# Fitting a minibinder to an epimerase/dehydratase domain

A tryptophan in a loop marks one end of this site on an NAD-dependent epimerase/dehydratase domain-containing protein. Nearby lie a helix and a strand, which a 70-residue minibinder meets with its first helix and third strand.

Target sequence: MAHVYHSLYGIPVTGLRFFTVYGPWGRPDMAYFSFAHRIAKGLPINVYGRGTPQRDFTYIDDVVSGVVAALALGAEEELFNLGNHRTVTLSHFIAVLEQEMQLAAKKTMTDMAPGDVLATYADIEHARYRLGYEPATTIEVGLRNFVRWYRSTDFEPQFAEDGEWNRAGPTM

Starting binder: MSELFKKVRDFIEEVLREFDDDDEDDLFIARFKSPIETEVNPNGEPTELSLRAERKGGYIELTVEVRKVR

Predicted starting complex, target first:
């Protein structure tokens, strides 16, 4: 619960923890972005855990609304979780993406990597009570917004021909 | 949407896009003033809003501060 930087200057601070956040302008190696690209190019996707893992996917605008509410509350010494409080299976996530893209994914079923967790889940009750945080974007709506952006954007991350994302520019 | 919402979204998008899992020292800071009415300052008093994002044990933690300008 503790935030390391609170009260250093006598100013209260609020800590916010993010879960898996998705939306326009995201990082291309995140599953939602990488899968969309691979589906668009007819490349296989790895369906890890054979599609059974459950994840708390939170749309960017809901996260931003929580941050704005925290600013409006007035910098209390508190920690809030800004998740969606609803999980989706990887299989359901992929099905929604296929529907929004109107393309079938080529799927390779794989086991979970060692150390991966089967489910992630955000307990948002503190944020709901203190901030009025009410994440409203379903995975269906959020992925529709993302796919619309993906198809309209000039943002062209450098994906290799095998579908792997290469971070632009030289290494340091 | 409000100007504050857009500024916060732009910052969060930058953090999520630019965060490097291999760089333990990644730190992103935005500070801006709100001299006019905002969601956090309905009376229009001068305030400074600070957003700070950094990696904490494999996740991103955002710290927000509101300070009256003096």

Every structure and binding change here is a computational prediction, not an observation. Each mutant is built on the template, meaning the best design so far.

## The helix face and the paired strands

Problem: Where does I12→L/E39→Q stand relative to the template?

Solution: About level in predicted binding, so the template stays. In the binder's helix, L12 keeps isoleucine's contact with target F18 and trades target I60 for V64, suggesting that either hydrophobic shape fits. Loop residue Q39 gives up the glutamate's contact with target V68.

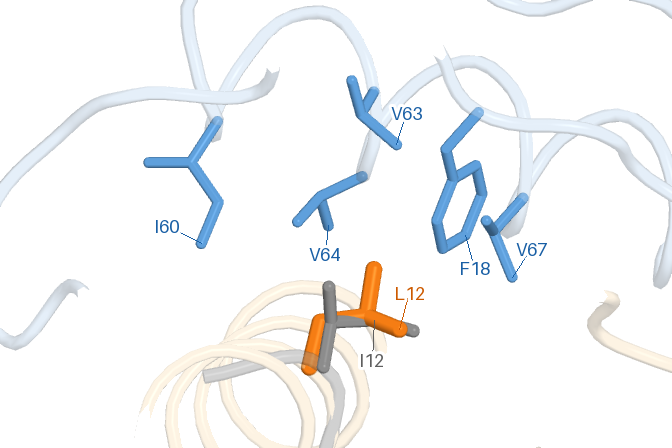
I12→L near target F18, I60 and V64, with the old side chain gray, the new one orange and target residues blue. The close-ups each come from a single predicted structure, whose polar contacts are dashed; the description keeps to bonds found in a majority of the models.

Problem: Can I order D20→P/I60→V/V66→L without worrying about losing binding?

Solution: No, predicted binding drops. Loop residue P20 gains contact with target R27 and R167, but the binder shifts. On its third strand, the shorter V60 leaves target F18, and L66 only grazes target L71. No single mutation can be blamed.

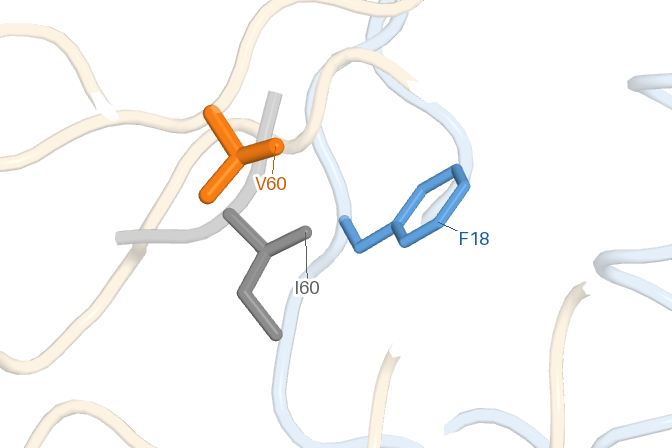
I60→V beside target F18.

Problem: Does R17→K/R52→Q/E65→L give the target a stronger partner?

Solution: No, a weaker one is predicted. Binder K17 rests against target W25 without arginine's hydrogen bond to its backbone, and Q52 loses target Y5. Binder L65 reaches Y5 while keeping target V13, apparently too little to compensate.

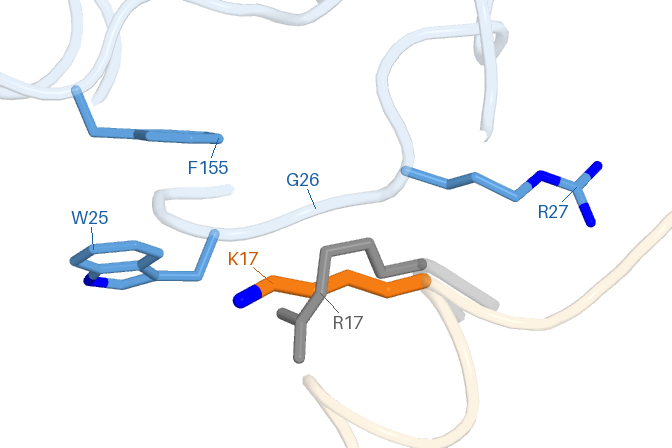
R17→K near target W25, G26 and R27.

Problem: How does binding shift, if at all, with F5→Y/L62→R/V66→T?

Solution: Predicted binding hardly moves, and the template stays. Helix residue Y5 hydrogen-bonds to the backbone of target D61, where phenylalanine only packs. Binder R62 loses leucine's backbone pairing with target L16 and its hydrophobic contacts, while T66 leaves target L71. The binder repositions, and new contacts, including its L27 against target F18, may offset these losses.

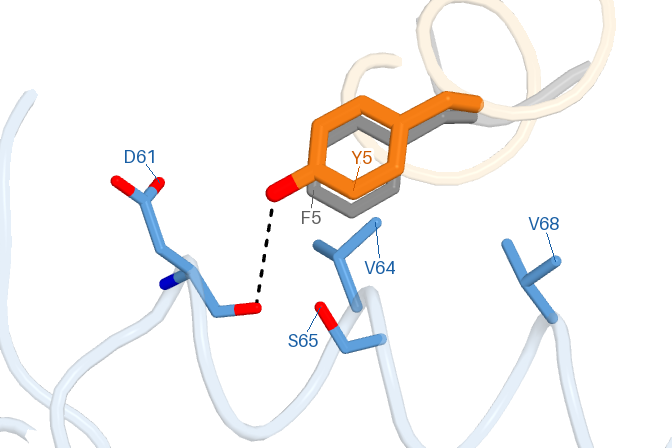
F5→Y among target D61, V64, S65 and V68.

Problem: Where does E13→R/V40→I/L62→E place against the template?

Solution: Behind it in modelled binding. Binder R13 adds a hydrogen bond to the backbone of target P24, and I40 keeps target L71 but loses A72. The pose changes, and binder E62 forfeits both the pairing with target L16 and the packing against F18 and V67. A carboxylate may suit this greasy patch less than arginine's long chain does, although neither is tested alone.

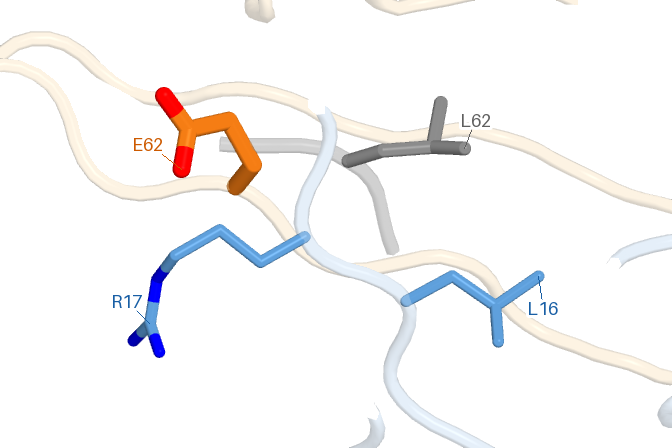
L62→E near target L16 and R17, with the old binder laid onto the new pose.

## The tryptophan loop and the strand edge

Problem: Is F19→W/I60→V safe to order without sacrificing binding?

Solution: Yes, binding is expected to hold steady, and the template is unchanged. Binder W19 keeps the backbone hydrogen bond to target R27 and adds one to R167. Binder V60 still packs against target F18 and now pairs with its backbone, so the smaller side chain appears adequate.

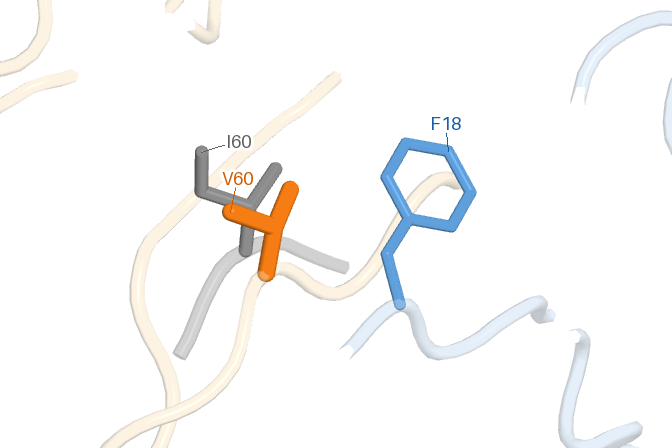
I60→V next to target F18.

Problem: Could R17→K/V40→L make a stronger partner than the template?

Solution: No, the model gives a weaker one. Binder L40 touches target L71 and A72 just as valine does. Binder K17 again lacks the bond to the backbone of target W25, and the salt bridge from binder D21 to target R27 disappears. Lysine may be a poor substitute for arginine's broad hydrogen-bonding group.

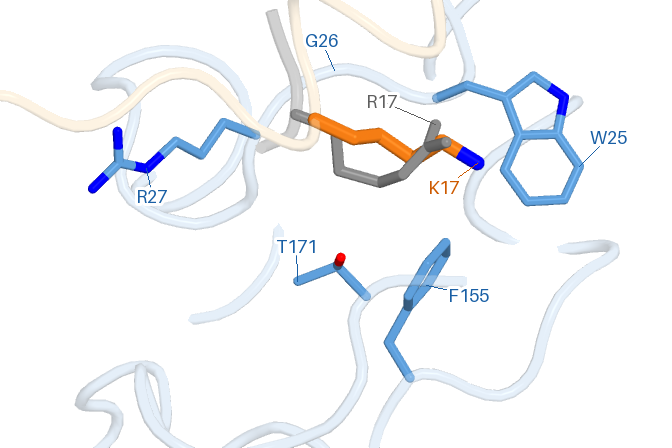
R17→K beside target W25, G26, R27 and F155.

Problem: Which way, if any, does D20→I/V64→I/E65→F move binding?

Solution: Downward, by prediction. On the binder's strand, I64 stays paired with target T14 and adds L16, while F65 adds target Y5. In the loop, I20 only brushes the target, and neighboring D21 loses its salt bridge to target R27. Removing an acid near that arginine may cost more than the extra packing returns.

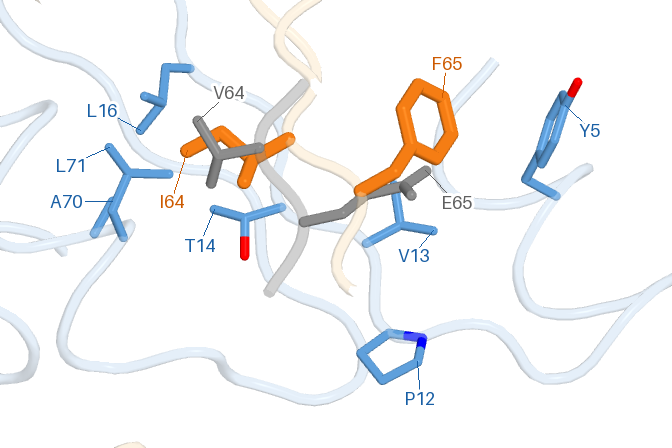
V64→I/E65→F near target Y5, V13, T14, L16 and L71.

Problem: Where does G57→K/V66→L stand relative to the template?

Solution: Ahead in predicted binding, so it becomes the template. Binder position 57, in a loop, has no lasting target contact before or after, and L66 touches target L71 less than valine does. These contacts do not explain the gain. It may be indirect: binder D20 now forms a salt bridge with target R27, F5 reaches target V68, and E13 reaches target I60.

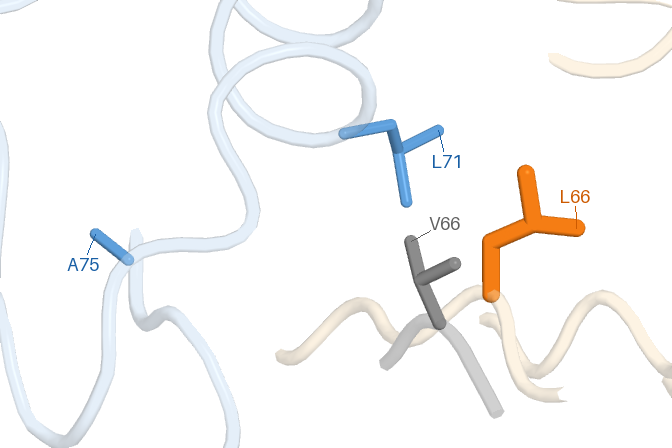
V66→L beside target L71 and A75.

Problem: Can I order D20→P/E39→K and count on keeping binding?

Solution: No, predicted binding falls sharply. Proline cannot keep binder D20's salt bridge to target R27. At binder position 39, an acid with no stable contact becomes a base that merely skims target A72, and neighboring V40 loses its hold on that alanine. Either mutation could contribute.

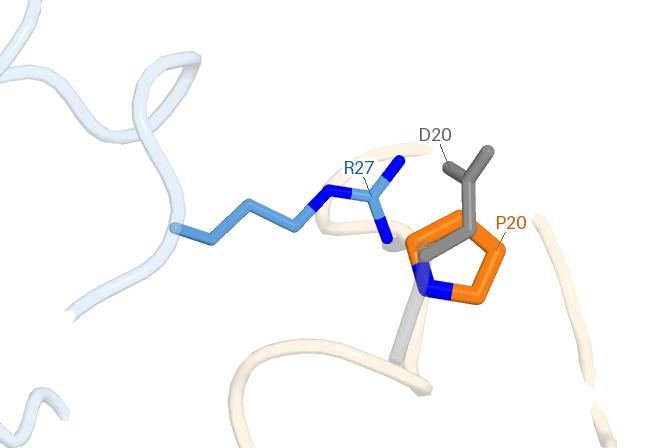
D20→P beside target R27.

Problem: Does R17→D/L62→E/E65→D offer the target a stronger partner?

Solution: No, it is computed to be weaker. Binder R17, which in this template lies against target F155, becomes an aspartate contacting target W25 and R27. Binder E62 loses the pairing with target L16, and the shorter D65 leaves target I11 and V13. The pose shifts, and the loosened strand plausibly outweighs the new loop contacts.

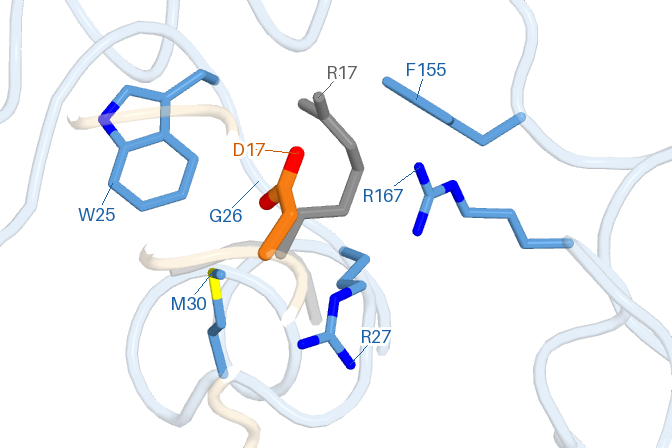
R17→D near target W25, R27 and F155.

Problem: How does binding respond to D25→G/I60→V/E65→R?

Solution: It shifts upward in the prediction, and this mutant becomes the template. Binder position 25 has no lasting contact either way, V60 preserves pairing and packing with target F18, and R65 has less target contact than the glutamate. Improved seating elsewhere may explain the gain: binder I12 reaches target V64, binder D21 meets target M30, and binder V64 regains packing against target T14.

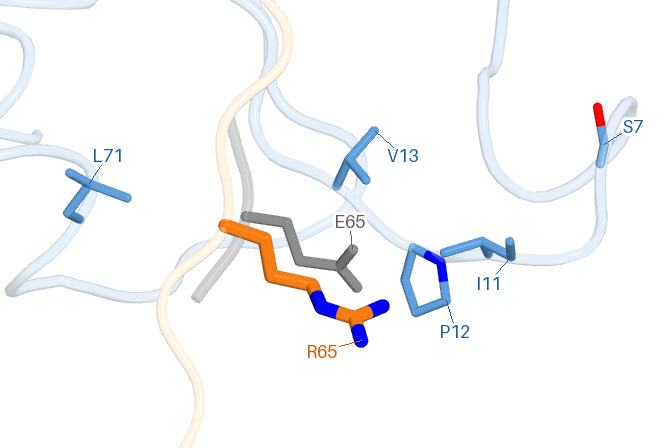
E65→R near target I11, P12, V13 and L71.

## The binder loop beside the target helix

Problem: Where does E39→K/N43→P/V64→I rank against the template?

Solution: Far behind in predicted binding. Binder loop positions 39 and 43 hold no stable contact before or after, yet the pose changes. Binder I64 loses the pairing with target T14 and keeps only L71, while helix residues L4 and F5 come away from target V68.

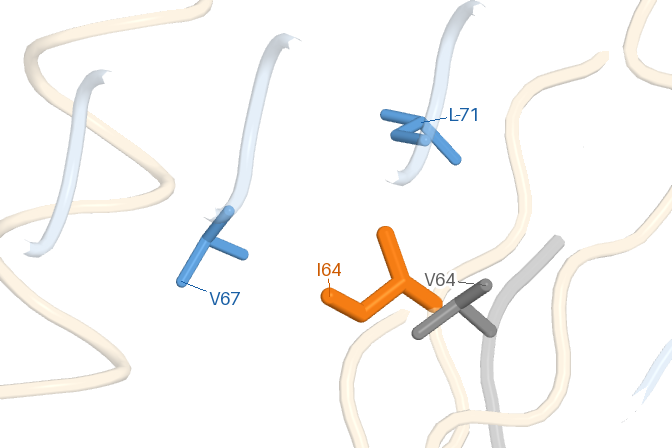
V64→I near target V67 and L71, with the old binder laid onto the new pose.

Problem: Can I order just E39→K/V64→I without losing binding?

Solution: No, a large drop is predicted even without the proline. Binder I64 retains its backbone bond to target T14, and K39 only grazes target A72 and L73. The binder still shifts, separating its L4 from target V68 and its I12 from target V64.

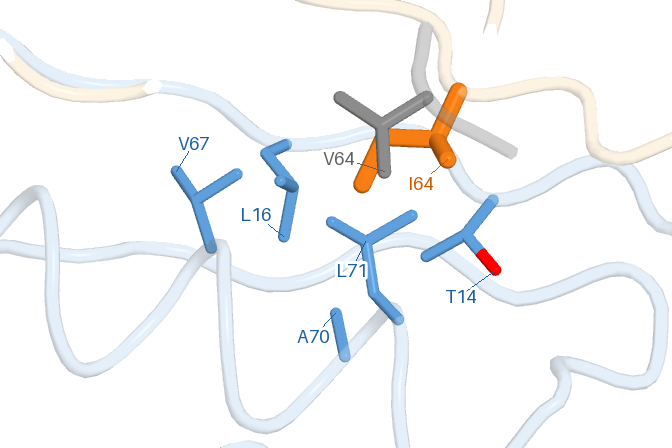
V64→I among target T14, L16, A70 and L71.

Problem: Does T38→N/E39→K/E48→L yield a stronger partner?

Solution: No, a far weaker one is predicted. None of these binder positions touches the target steadily, before or after, but the pose moves and helix contacts are lost. E39→K is common to every steep decline, whereas the mutant with neutral glutamine holds level. Positive charge there may disturb the binder's fold or docking, though the mutation is never tested alone and its contacts supply no explanation.

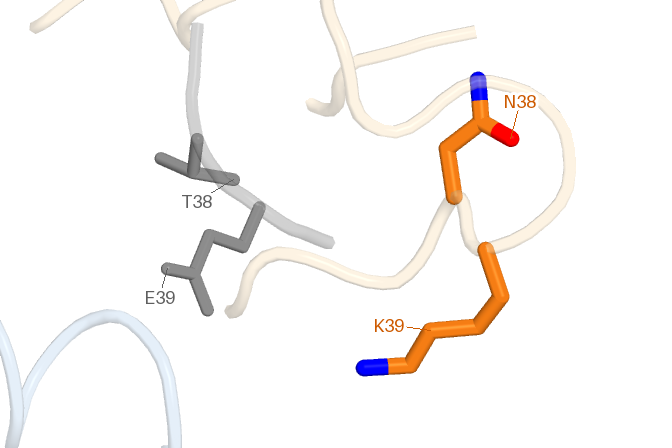
T38→N/E39→K, with the old binder laid onto the new pose and no target residue close enough to draw.

## The whole interface

The best design carries D25→G/G57→K/I60→V/E65→R/V66→L and is predicted to bind far better than the start.

Final binder: MSELFKKVRDFIEEVLREFDDDDEGDLFIARFKSPIETEVNPNGEPTELSLRAERKKGYVELTVRLRKVR

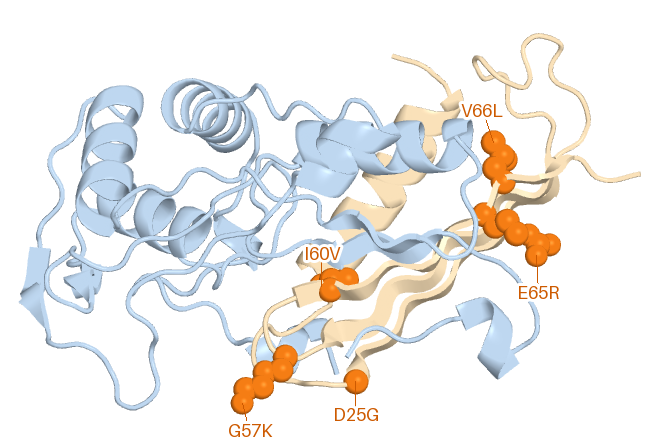
The final complex, with the target pale blue, the binder pale orange and side chains that differ from the start as orange spheres.

The predictions favor a hydrophobic face on the binder's first helix: L4, F5, V8, I12 and L16 cover target I60, V64, V67, V68 and nearby residues, with leucine also tolerated at position 12. Polar contacts border this face, joining binder R9 to target D61, binder R17 to the backbone of target W25, and the backbone of binder F19 to target R27.

They also favor a third strand whose aliphatic V60, L62 and V64 pair with target F18, L16 and T14, respectively, with binder L66 against target L71. Binder G25, K57 and R65 belong to favored combinations, but none has a demonstrated effect of its own.

Above all, the predictions argue against lysine at binder position 39. They also disfavor mutants that replace binder R17 or D20, or that place glutamate at 62 or isoleucine at 64, though each of these changes is seen only alongside others.